Antibody substitutions against a glutaredoxin-like domain

The surface this antibody Fv covers on its target, a glutaredoxin-like domain (DUF836), has a tryptophan on a helical stretch rich in aspartates. Nearby lie a cysteine-histidine-leucine segment and a loop bearing histidine and arginine.

Target sequence: MVTLTFLTRADCHLCETARKAIAEAVAGRDVNVDEIDIDSDDDLSGQYGWDVPVVLLNGRQHSFHRVDTDRLSKALAALGA

Starting antibody: VH: QVQLQESGPGLVKPSETLSLTCTVSGFSITKSSLHWVRQAPGKGLEWLGVIANGRNSYYNTPFTSRLTISVDTSKNQFSLKLSSVTAADTAVYYCARDSDRYFDHWGQGTLVTVSS VL: EIVLTQSPDFQSVTPKEKVTITCRASQSIDWVLHWYQQKPDQSPKLLIKHASTLQSGIPSRFSGSGSGTDFTLTINSLEAEDAATYYCQQNFDGIITFGQGTKLEIK

The predicted pose of the binder on its target:
Amino acid sequence: MVTLTFLTRADCHLCETARKAIAEAVAGRDVNVDEIDIDSDDDLSGQYGWDVPVVLLNGRQHSFHRVDTDRLSKALAALGA
Amino acid sequence: QVQLQESGPGLVKPSETLSLTCTVSGFSITKSSLHWVRQAPGKGLEWLGVIANGRNSYYNTPFTSRLTISVDTSKNQFSLKLSSVTAADTAVYYCARDSDRYFDHWGQGTLVTVSS
Amino acid sequence: EIVLTQSPDFQSVTPKEKVTITCRASQSIDWVLHWYQQKPDQSPKLLIKHASTLQSGIPSRFSGSGSGTDFTLTINSLEAEDAATYYCQQNFDGIITFGQGTKLEIK
């Protein structure tokens, strides 16, 4: 099972676009999606505040600013999802 | 009442370091992305860099070797240091706050002249 | 680097006319395009965010449109106080650029 961590922020237009791409890519796959608002944690907001939206796959950064559905789908398949 | 105010010397000699401070009020520096933007006399706006949420700094490519943006969270201030200045660095320097990828608040700007 | 090219560089305008300013991006930036007004000796002022959303407190004669690479700022029924320089700005990928500016003067 792959864990996808989605780092987001309130009032973020690109984050909404990324959410849709993530939902499309994970559909029908064995993926645990963990969505986190970075402003709930000072360390996350400090580390990722310029980069959101961010996708991590098993703790490793896959993308920032934008999520491409096809690229994410291929990365999930490569991880066995 | 979000406010940003630039301060620092208006005259800097060539080859020295330009140093400016932006004092902010009405919001937390650790919850915002804060930028420096400059404008040479009669010219357009040029983005210099950002300090994100009081922690990570990112610089426009031409400035990566000369520019440092830092923060003093206890004073709600962030600052700019630009090393090895020349006449080409003469400009009005603005600090600005980012909200969802646009600048919603700007300081008044401060003119810095680089001259012998 | 994403280059923003504004047109025209300069326009002499008459009050009450419709004015159109364009901004063209060197690659698609979706809607991550914003417009600012700058009067002499003043800081830039946000007019339009996300291509078409009017900032609070900005007169409704200002509007924005476009997506992808081609964007337009429109001033319907120009006022004398709208004489200023206008800049577009993008932040599609975290590296911010501005257009070169469009100066409007009153005839």

All structures and outcomes here come from computation, and none was measured in an experiment. Numbering is sequential along each chain. Antibody residues are marked VH or VL, and unmarked residues are the target's. Each variant is built on and compared with the reference, the best design so far.

Q: VH Asp100 lies against Cys12 and hydrogen-bonds to His13, while VL Ile96 grazes Trp50. Quick check on VH p.Asp100Met + VL p.Ile96Phe: gain, loss, or wash?

A: A large predicted loss, with no reliable model of the complex. Methionine probably cannot replace the aspartate's hydrogen bonds, though the bulkier phenylalanine may contribute.

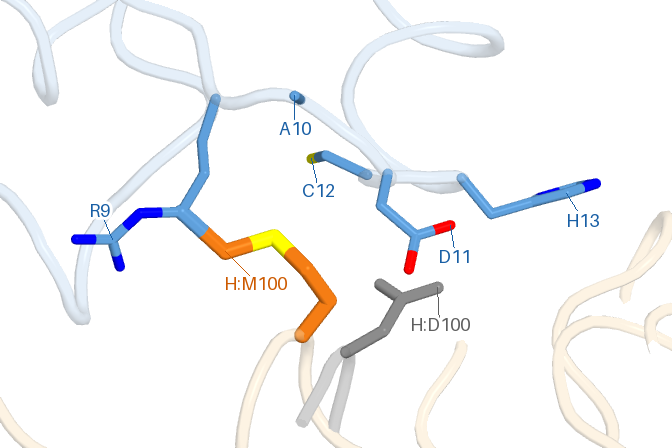
VH p.Asp100Met beside Arg9 through His13, with the old side chain gray, the new one orange and target residues blue. These views use one predicted model apiece and draw its polar contacts as dashes; only those that persist from model to model count as bonds in the text.

Q: VL Asp93 hydrogen-bonds through its backbone to His65, and VL Ile96 brushes Trp50. Would VL p.Asp93Ser + VL p.Ile96Arg bind any differently from the reference?

A: Yes, far more weakly by prediction. The antibody's placement is uncertain, but a long, charged arginine may fit poorly at this spot beside Trp50.

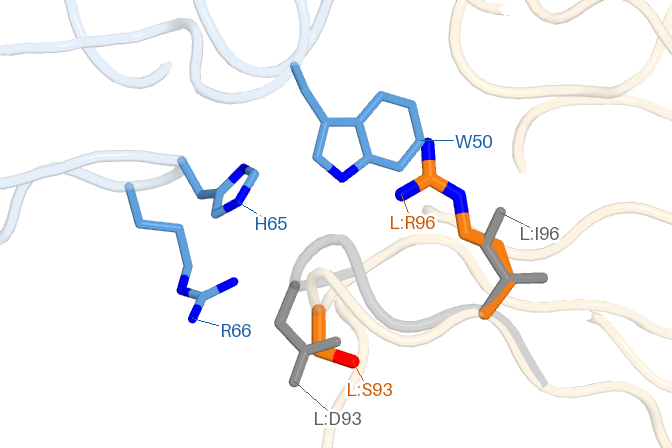
VL p.Asp93Ser + VL p.Ile96Arg overlaid on the reference pose near Trp50, His65 and Arg66.

Q: VH Thr30 just reaches Ser45, and VH Asn56 hydrogen-bonds to the Gly46 backbone. Frankly, is VH p.Thr30Asn + VH p.Asn56His bad news for binding?

A: Yes, predicted binding suffers greatly. No trustworthy complex emerges, so a broken bond to Gly46 is only a possible cause.

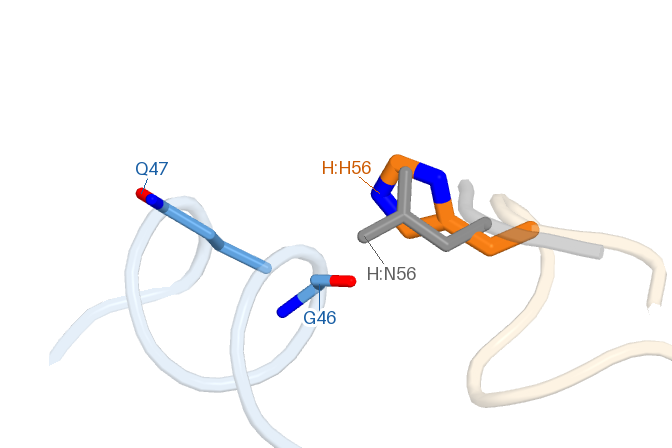
VH p.Asn56His beside Gly46 and Gln47.

Q: VH Ser33 rests on Trp50, and VL Trp31 skims Thr17. Is VH p.Ser33Leu + VL p.Trp31Asp a gain, a loss, or a wash?

A: A predicted gain, and this becomes the reference. VH Leu33 still meets Trp50, VL Asp31 contacts and hydrogen-bonds to His13, and VH Asn53 adds bonds to Ser45. A small hydrogen-bond acceptor plausibly suits His13 better than a bulky ring, though neither substitution is tested alone.

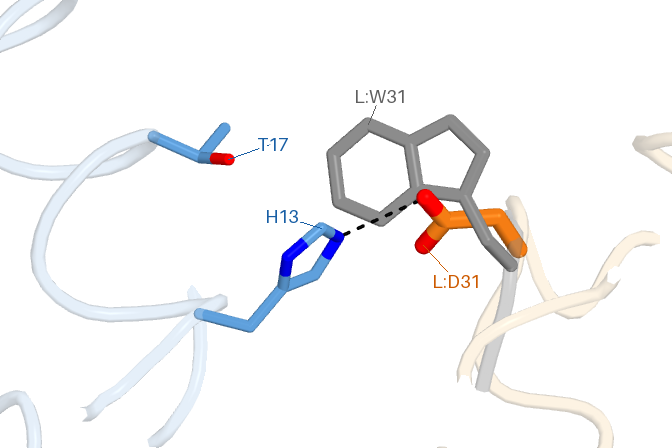
VL p.Trp31Asp beside His13 and Thr17.

Q: VH Ala52 sits against Trp50, which VL Ile96 touches lightly. Would VH p.Ala52His + VL p.Ile96Val change binding?

A: Yes, it is predicted to be much weaker, with no dependable pose. Histidine may crowd Trp50 where alanine fits.

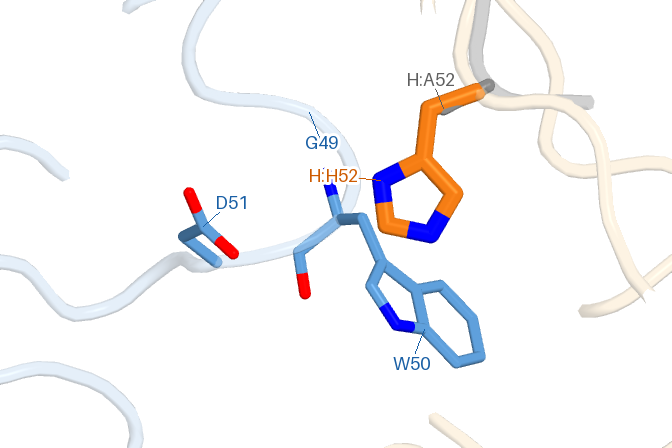
VH p.Ala52His overlaid on the reference pose near Gly49, Trp50 and Asp51.

Q: VH Leu33 contacts Trp50, while VL Val32 hardly reaches Leu14 and Arg66. Is VH p.Leu33Asn + VL p.Val32Asp bad news?

A: No, good news: predicted binding rises, and both substitutions carry forward. VH Asn33 keeps the Trp50 contact, and VL Asp32 forms a salt bridge with Arg66, a likely source of benefit. VH Asn53 switches its hydrogen bonding from Ser45 to Arg9, and VH Asn56 gains a bond to the Gln47 backbone.

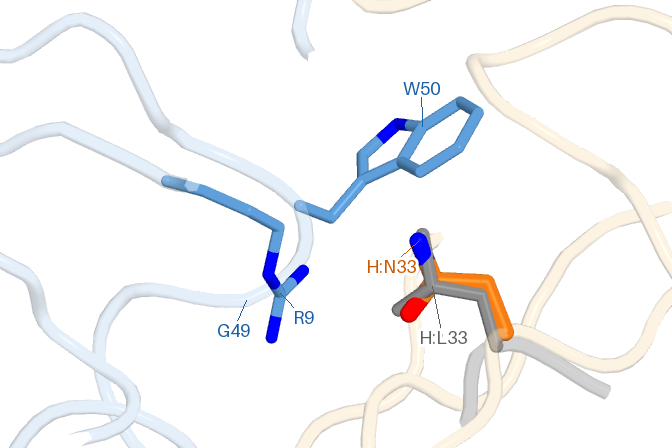
VH p.Leu33Asn beside Arg9, Gly49 and Trp50.

Q: VH Asp100 touches Cys12 and bonds to the His13 backbone, while VL Asp30 now pairs with Arg66. Quick check on VH p.Asp100Ser + VL p.Asp30Trp: gain, loss, or wash?

A: A heavy computed loss, without a credible bound structure. Removing both carboxylates probably loosens two separate attachment points.

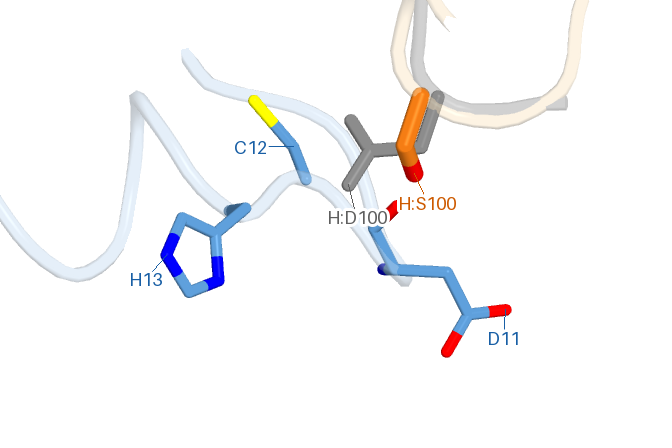
VH p.Asp100Ser overlaid on the reference pose near Asp11, Cys12 and His13.

Q: VH Tyr58 contacts Trp50 and hydrogen-bonds to Asp51, while VH Asp100 holds the His13 backbone. Would VH p.Tyr58Phe + VH p.Asp100Glu bind any differently?

A: Yes, far more weakly by prediction, and its position is unresolved. Both changes look conservative, but phenylalanine lacks the hydrogen-bonding hydroxyl and glutamate may overshoot the backbone.

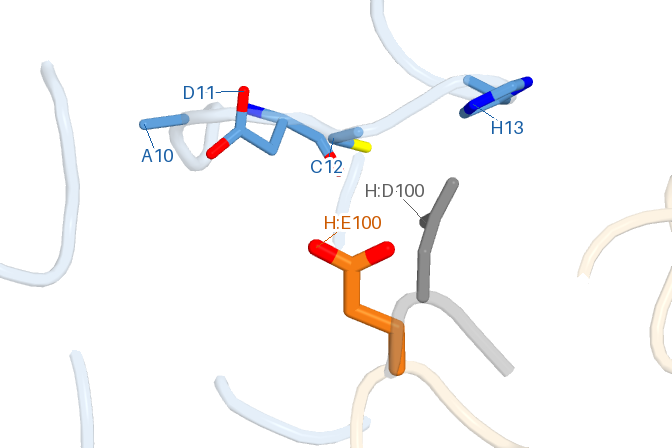
VH p.Asp100Glu beside Ala10 through His13.

Q: VH Asn33 lies on Trp50, and VH Asp100 engages Cys12 and His13. Honestly, is VH p.Asn33Gly + VH p.Asp100Ser bad news?

A: Yes, modelled binding falls sharply, with no convincing pose. Glycine offers Trp50 no side chain, and serine may be too short to stand in for aspartate.

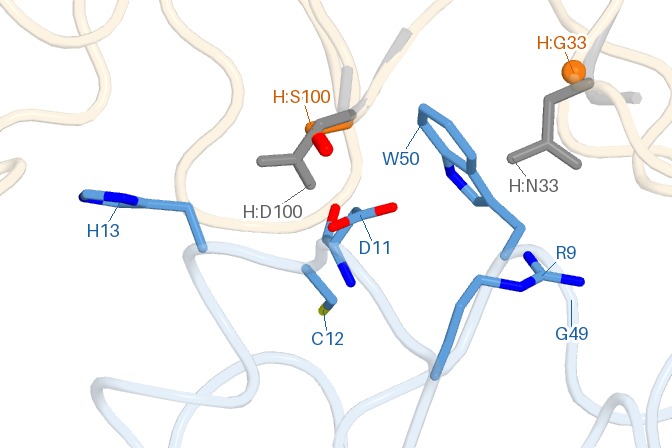
VH p.Asn33Gly + VH p.Asp100Ser overlaid on the reference pose near Cys12, His13 and Trp50.

Q: VH Asn33 meets Trp50, while VH Asn53 bonds to Arg9 and touches Ser45. Gain, loss, or wash for VH p.Asn33Gly + VH p.Asn53Gly?

A: A predicted loss. VH Gly33 makes no lasting contact, and VH Gly53 only grazes Ser45 and Gly46. Lost contacts and floppier loops could both contribute.

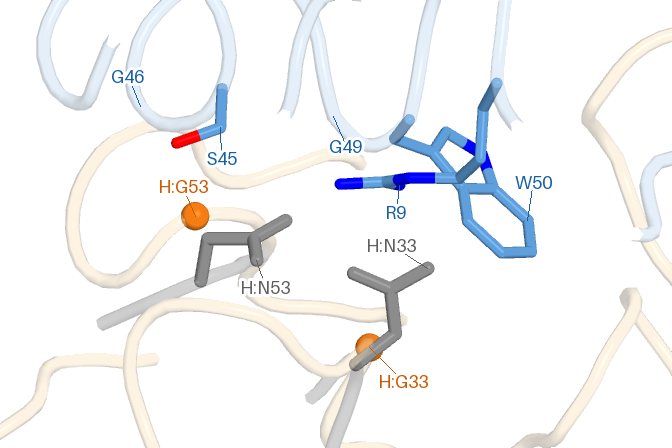
VH p.Asn33Gly + VH p.Asn53Gly beside Arg9, Ser45, Gly46 and Trp50.

Q: VH Tyr58 engages Trp50 and Asp51, and VL Asp30 pairs with Arg66. Would VH p.Tyr58Arg + VL p.Asp30Gly alter binding?

A: Yes, it is expected to weaken. VH Arg58 stays on Trp50 but, despite its charge, does not pair with Asp51, and VL Gly30 loses Arg66. Either missing polar contact could explain the decline.

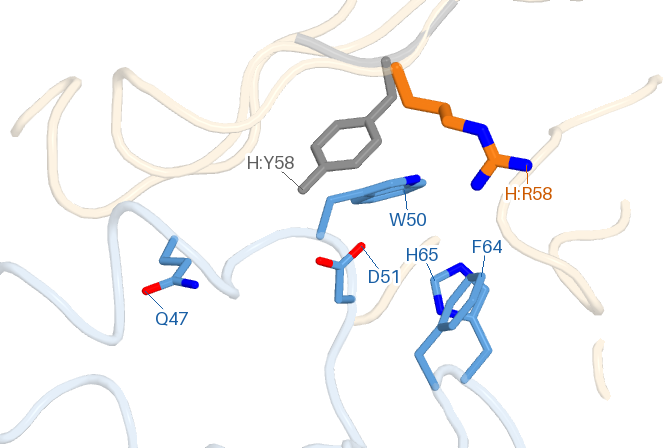
VH p.Tyr58Arg beside Trp50, Asp51 and Phe64.

Q: VH Ala52 touches Gly49 and Trp50, and VH Asn56 bonds to the Gly46 and Gln47 backbones. VL Phe92 rests on Arg66, and the VL Gly94 backbone bonds to Trp50. Is VH p.Ala52Asn + VH p.Asn56Lys + VL p.Phe92Trp + VL p.Gly94Arg bad news?

A: No, good news: computed binding improves, making this the reference. VH Asn52 bonds to the Ser45 and Gly46 backbones, while VH Lys56 makes only faint contact. VL Trp92 rests on Arg66 and bonds to it through its backbone, though VL Asp30 loses its salt bridge there. VL Arg94 keeps the backbone bond, lies against Trp50 and Phe64, and pairs with Asp51. The new contacts apparently outweigh those lost, but no single substitution can take the credit.

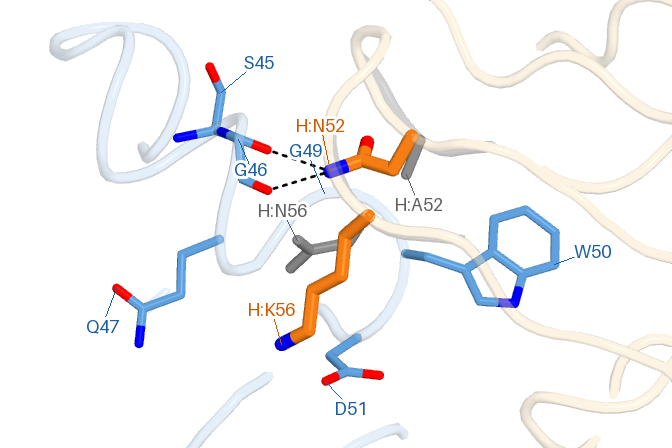
VH p.Ala52Asn + VH p.Asn56Lys beside Ser45, Gly46, Gln47 and Gly49.

Q: VH Asn52 bonds to Ser45 and Gly46, VL Asp32 and VL Trp92 hold Arg66, and VL Arg94 spans Trp50, Asp51 and Phe64. Quick check on VH p.Asn52Ala + VL p.Asp32Glu + VL p.Trp92Tyr + VL p.Arg94Gly: gain, loss, or wash?

A: A predicted loss. VL Tyr92 preserves its Arg66 contacts, but VL Glu32 settles against Leu14, and VH Ala52 and VL Gly94 resume their earlier contacts. Giving up salt bridges and bonds to the helix backbone is the likely cost.

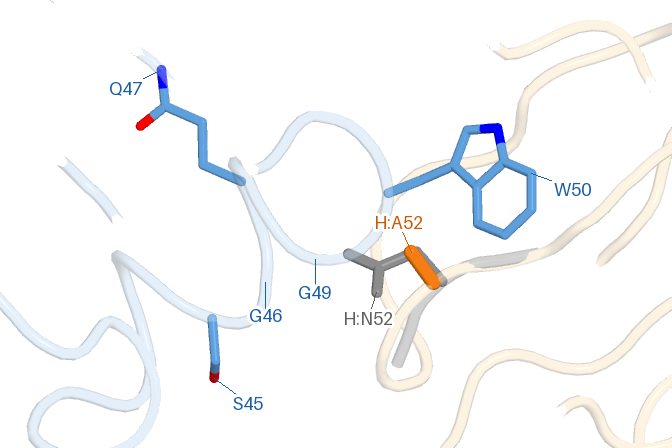
VH p.Asn52Ala beside Ser45, Gly46, Gly49 and Trp50.

Q: VH Asn53 bonds to Ser45, while VH Arg101 touches Leu14 and bonds to His65 and the Trp50 and Val52 backbones. Would VH p.Asn53His + VH p.Arg101Gly bind differently?

A: Yes, far more weakly in the prediction. VH His53 touches Gly46 without the Ser45 bond, and VH Gly101 scarcely reaches Trp50. Losing the arginine's broad network probably matters, although its effect is not isolated.

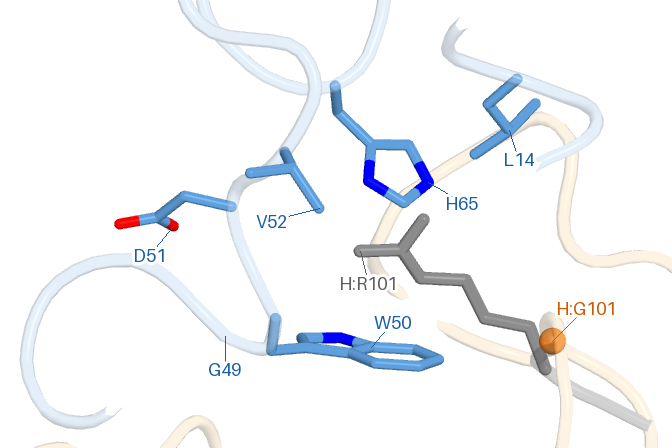
VH p.Arg101Gly beside Leu14, Trp50, Val52 and His65.

Q: VL Asp30 now lacks a steady partner, while VL Arg94 engages Trp50, Asp51 and Phe64. Frankly, is VL p.Asp30Glu + VL p.Arg94His bad news?

A: No, neutral news: predicted binding is about the same, and the reference stays. VL Glu30 pairs with Arg66, VL His94 keeps the Trp50 bond and meets His65, and VH Lys56 takes over the Asp51 salt bridge. These exchanges seem to balance.

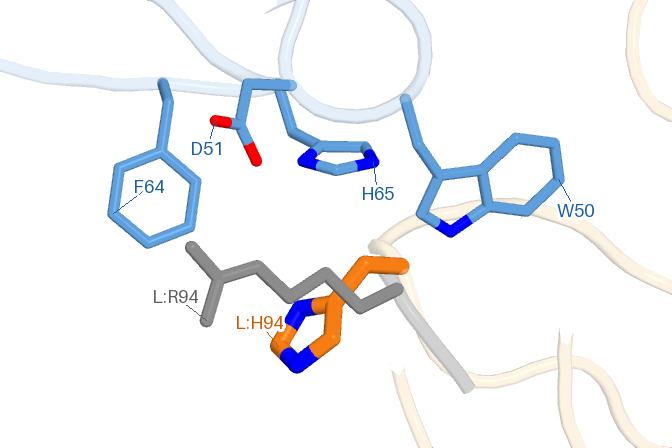
VL p.Arg94His beside Trp50, Asp51, Phe64 and His65.

Q: VH Asn33 contacts Trp50, and VL Asp31 hydrogen-bonds to His13. Is VH p.Asn33Met + VL p.Asp31Phe a gain, a loss, or a wash?

A: A computed loss. VH Met33 covers Gly49 as well as Trp50, but VL Phe31 merely brushes His13. The extra packing apparently cannot make up for the missing hydrogen bond.

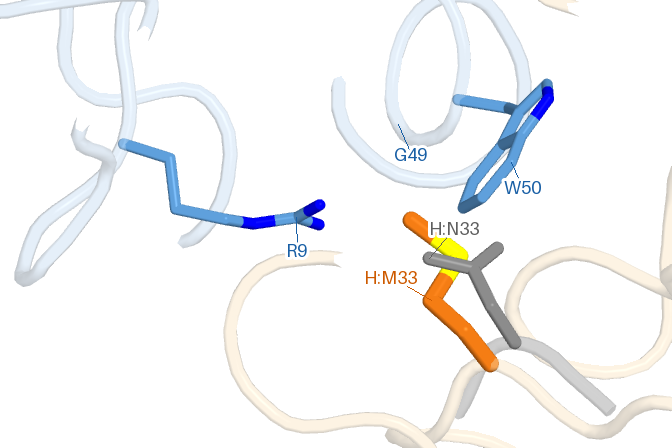
VH p.Asn33Met beside Arg9, Gly49 and Trp50.

Q: VH Asn53 bonds to Ser45, and VH Lys56 skims Gly46, Gln47 and Asp51. Would VH p.Asn53Asp + VH p.Lys56His change binding?

A: Yes, it is predicted to be much weaker, with no reliable pose. Adding a negative charge and removing a positive one may set this loop against the acidic helix.

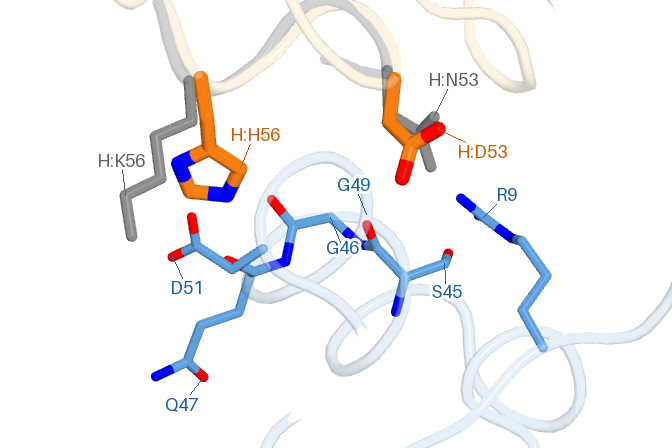
VH p.Asn53Asp + VH p.Lys56His overlaid on the reference pose near Ser45, Gly46, Gln47 and Asp51.

Q: VH Asp100 touches Cys12 and bonds to the His13 backbone, while VL Arg94 bonds to Trp50 and pairs with Asp51. Is VH p.Asp100His + VL p.Arg94Phe bad news?

A: Yes, predicted binding suffers badly. VH His100 bonds to the Asp11 backbone instead, and VL Phe94 lies against Trp50, Phe64 and His65 without polar bonds. Ring contacts seem a poor exchange for the lost interactions.

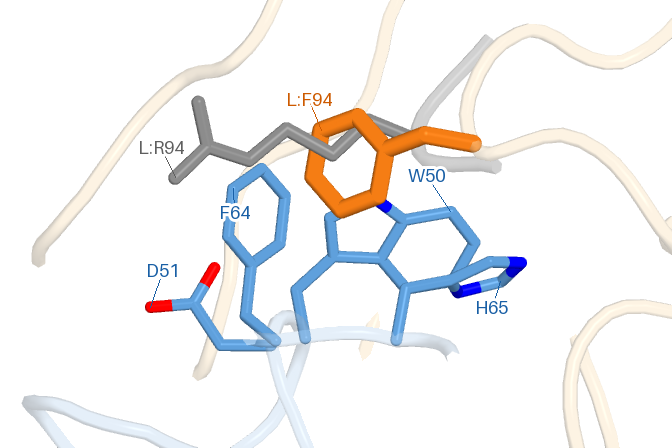
VL p.Arg94Phe beside Trp50, Asp51, Phe64 and His65.

The best design overall, predicted to bind far better than the start, carries VH p.Ser33Asn + VH p.Ala52Asn + VH p.Asn56Lys + VL p.Trp31Asp + VL p.Val32Asp + VL p.Phe92Trp + VL p.Gly94Arg.

Final antibody: VH: QVQLQESGPGLVKPSETLSLTCTVSGFSITKSNLHWVRQAPGKGLEWLGVINNGRKSYYNTPFTSRLTISVDTSKNQFSLKLSSVTAADTAVYYCARDSDRYFDHWGQGTLVTVSS VL: EIVLTQSPDFQSVTPKEKVTITCRASQSIDDDLHWYQQKPDQSPKLLIKHASTLQSGIPSRFSGSGSGTDFTLTINSLEAEDAATYYCQQNWDRIITFGQGTKLEIK

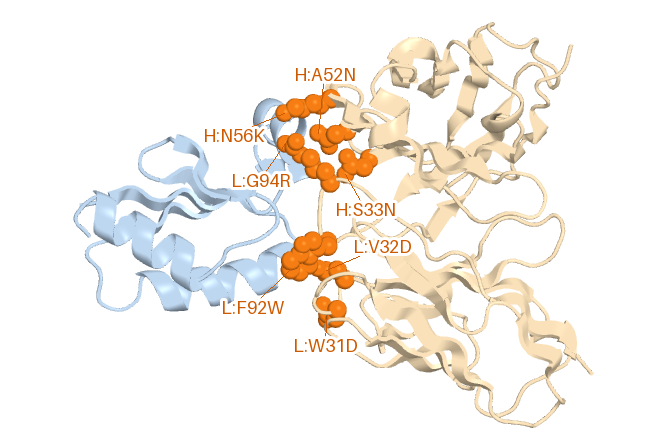
The whole final complex, with the target pale blue, the antibody pale orange and side chains that differ from the start as orange spheres.

Because substitutions come in groups, preferences at single positions are inferences. The predictions favor surrounding Trp50 with VH Asn33, VH His35, VH Val50, VH Tyr58 and VL Ile96, with the long VH Arg101 bonding to the nearby backbone and His65. They favor short acids at VH Asp100 and VL Asp31 for His13, and VL Asp32 plus an aromatic at VL position 92 for Arg66. Along the acidic helix, they favor neutral amides at VH positions 52 and 53, with VH Lys31 and VH Arg55 pairing with Asp42 and Asp43. VL Arg94 serves Asp51, although histidine fares similarly when accompanied by VL Glu30.

The predictions argue against replacing VH Asp100 or VL Ile96, since every variant doing so fares far worse. They also discourage glycine in place of contacting side chains, histidine at VH positions 52, 53 or 56, bulky rings at VL position 31, and extra negative charge facing the acidic helix.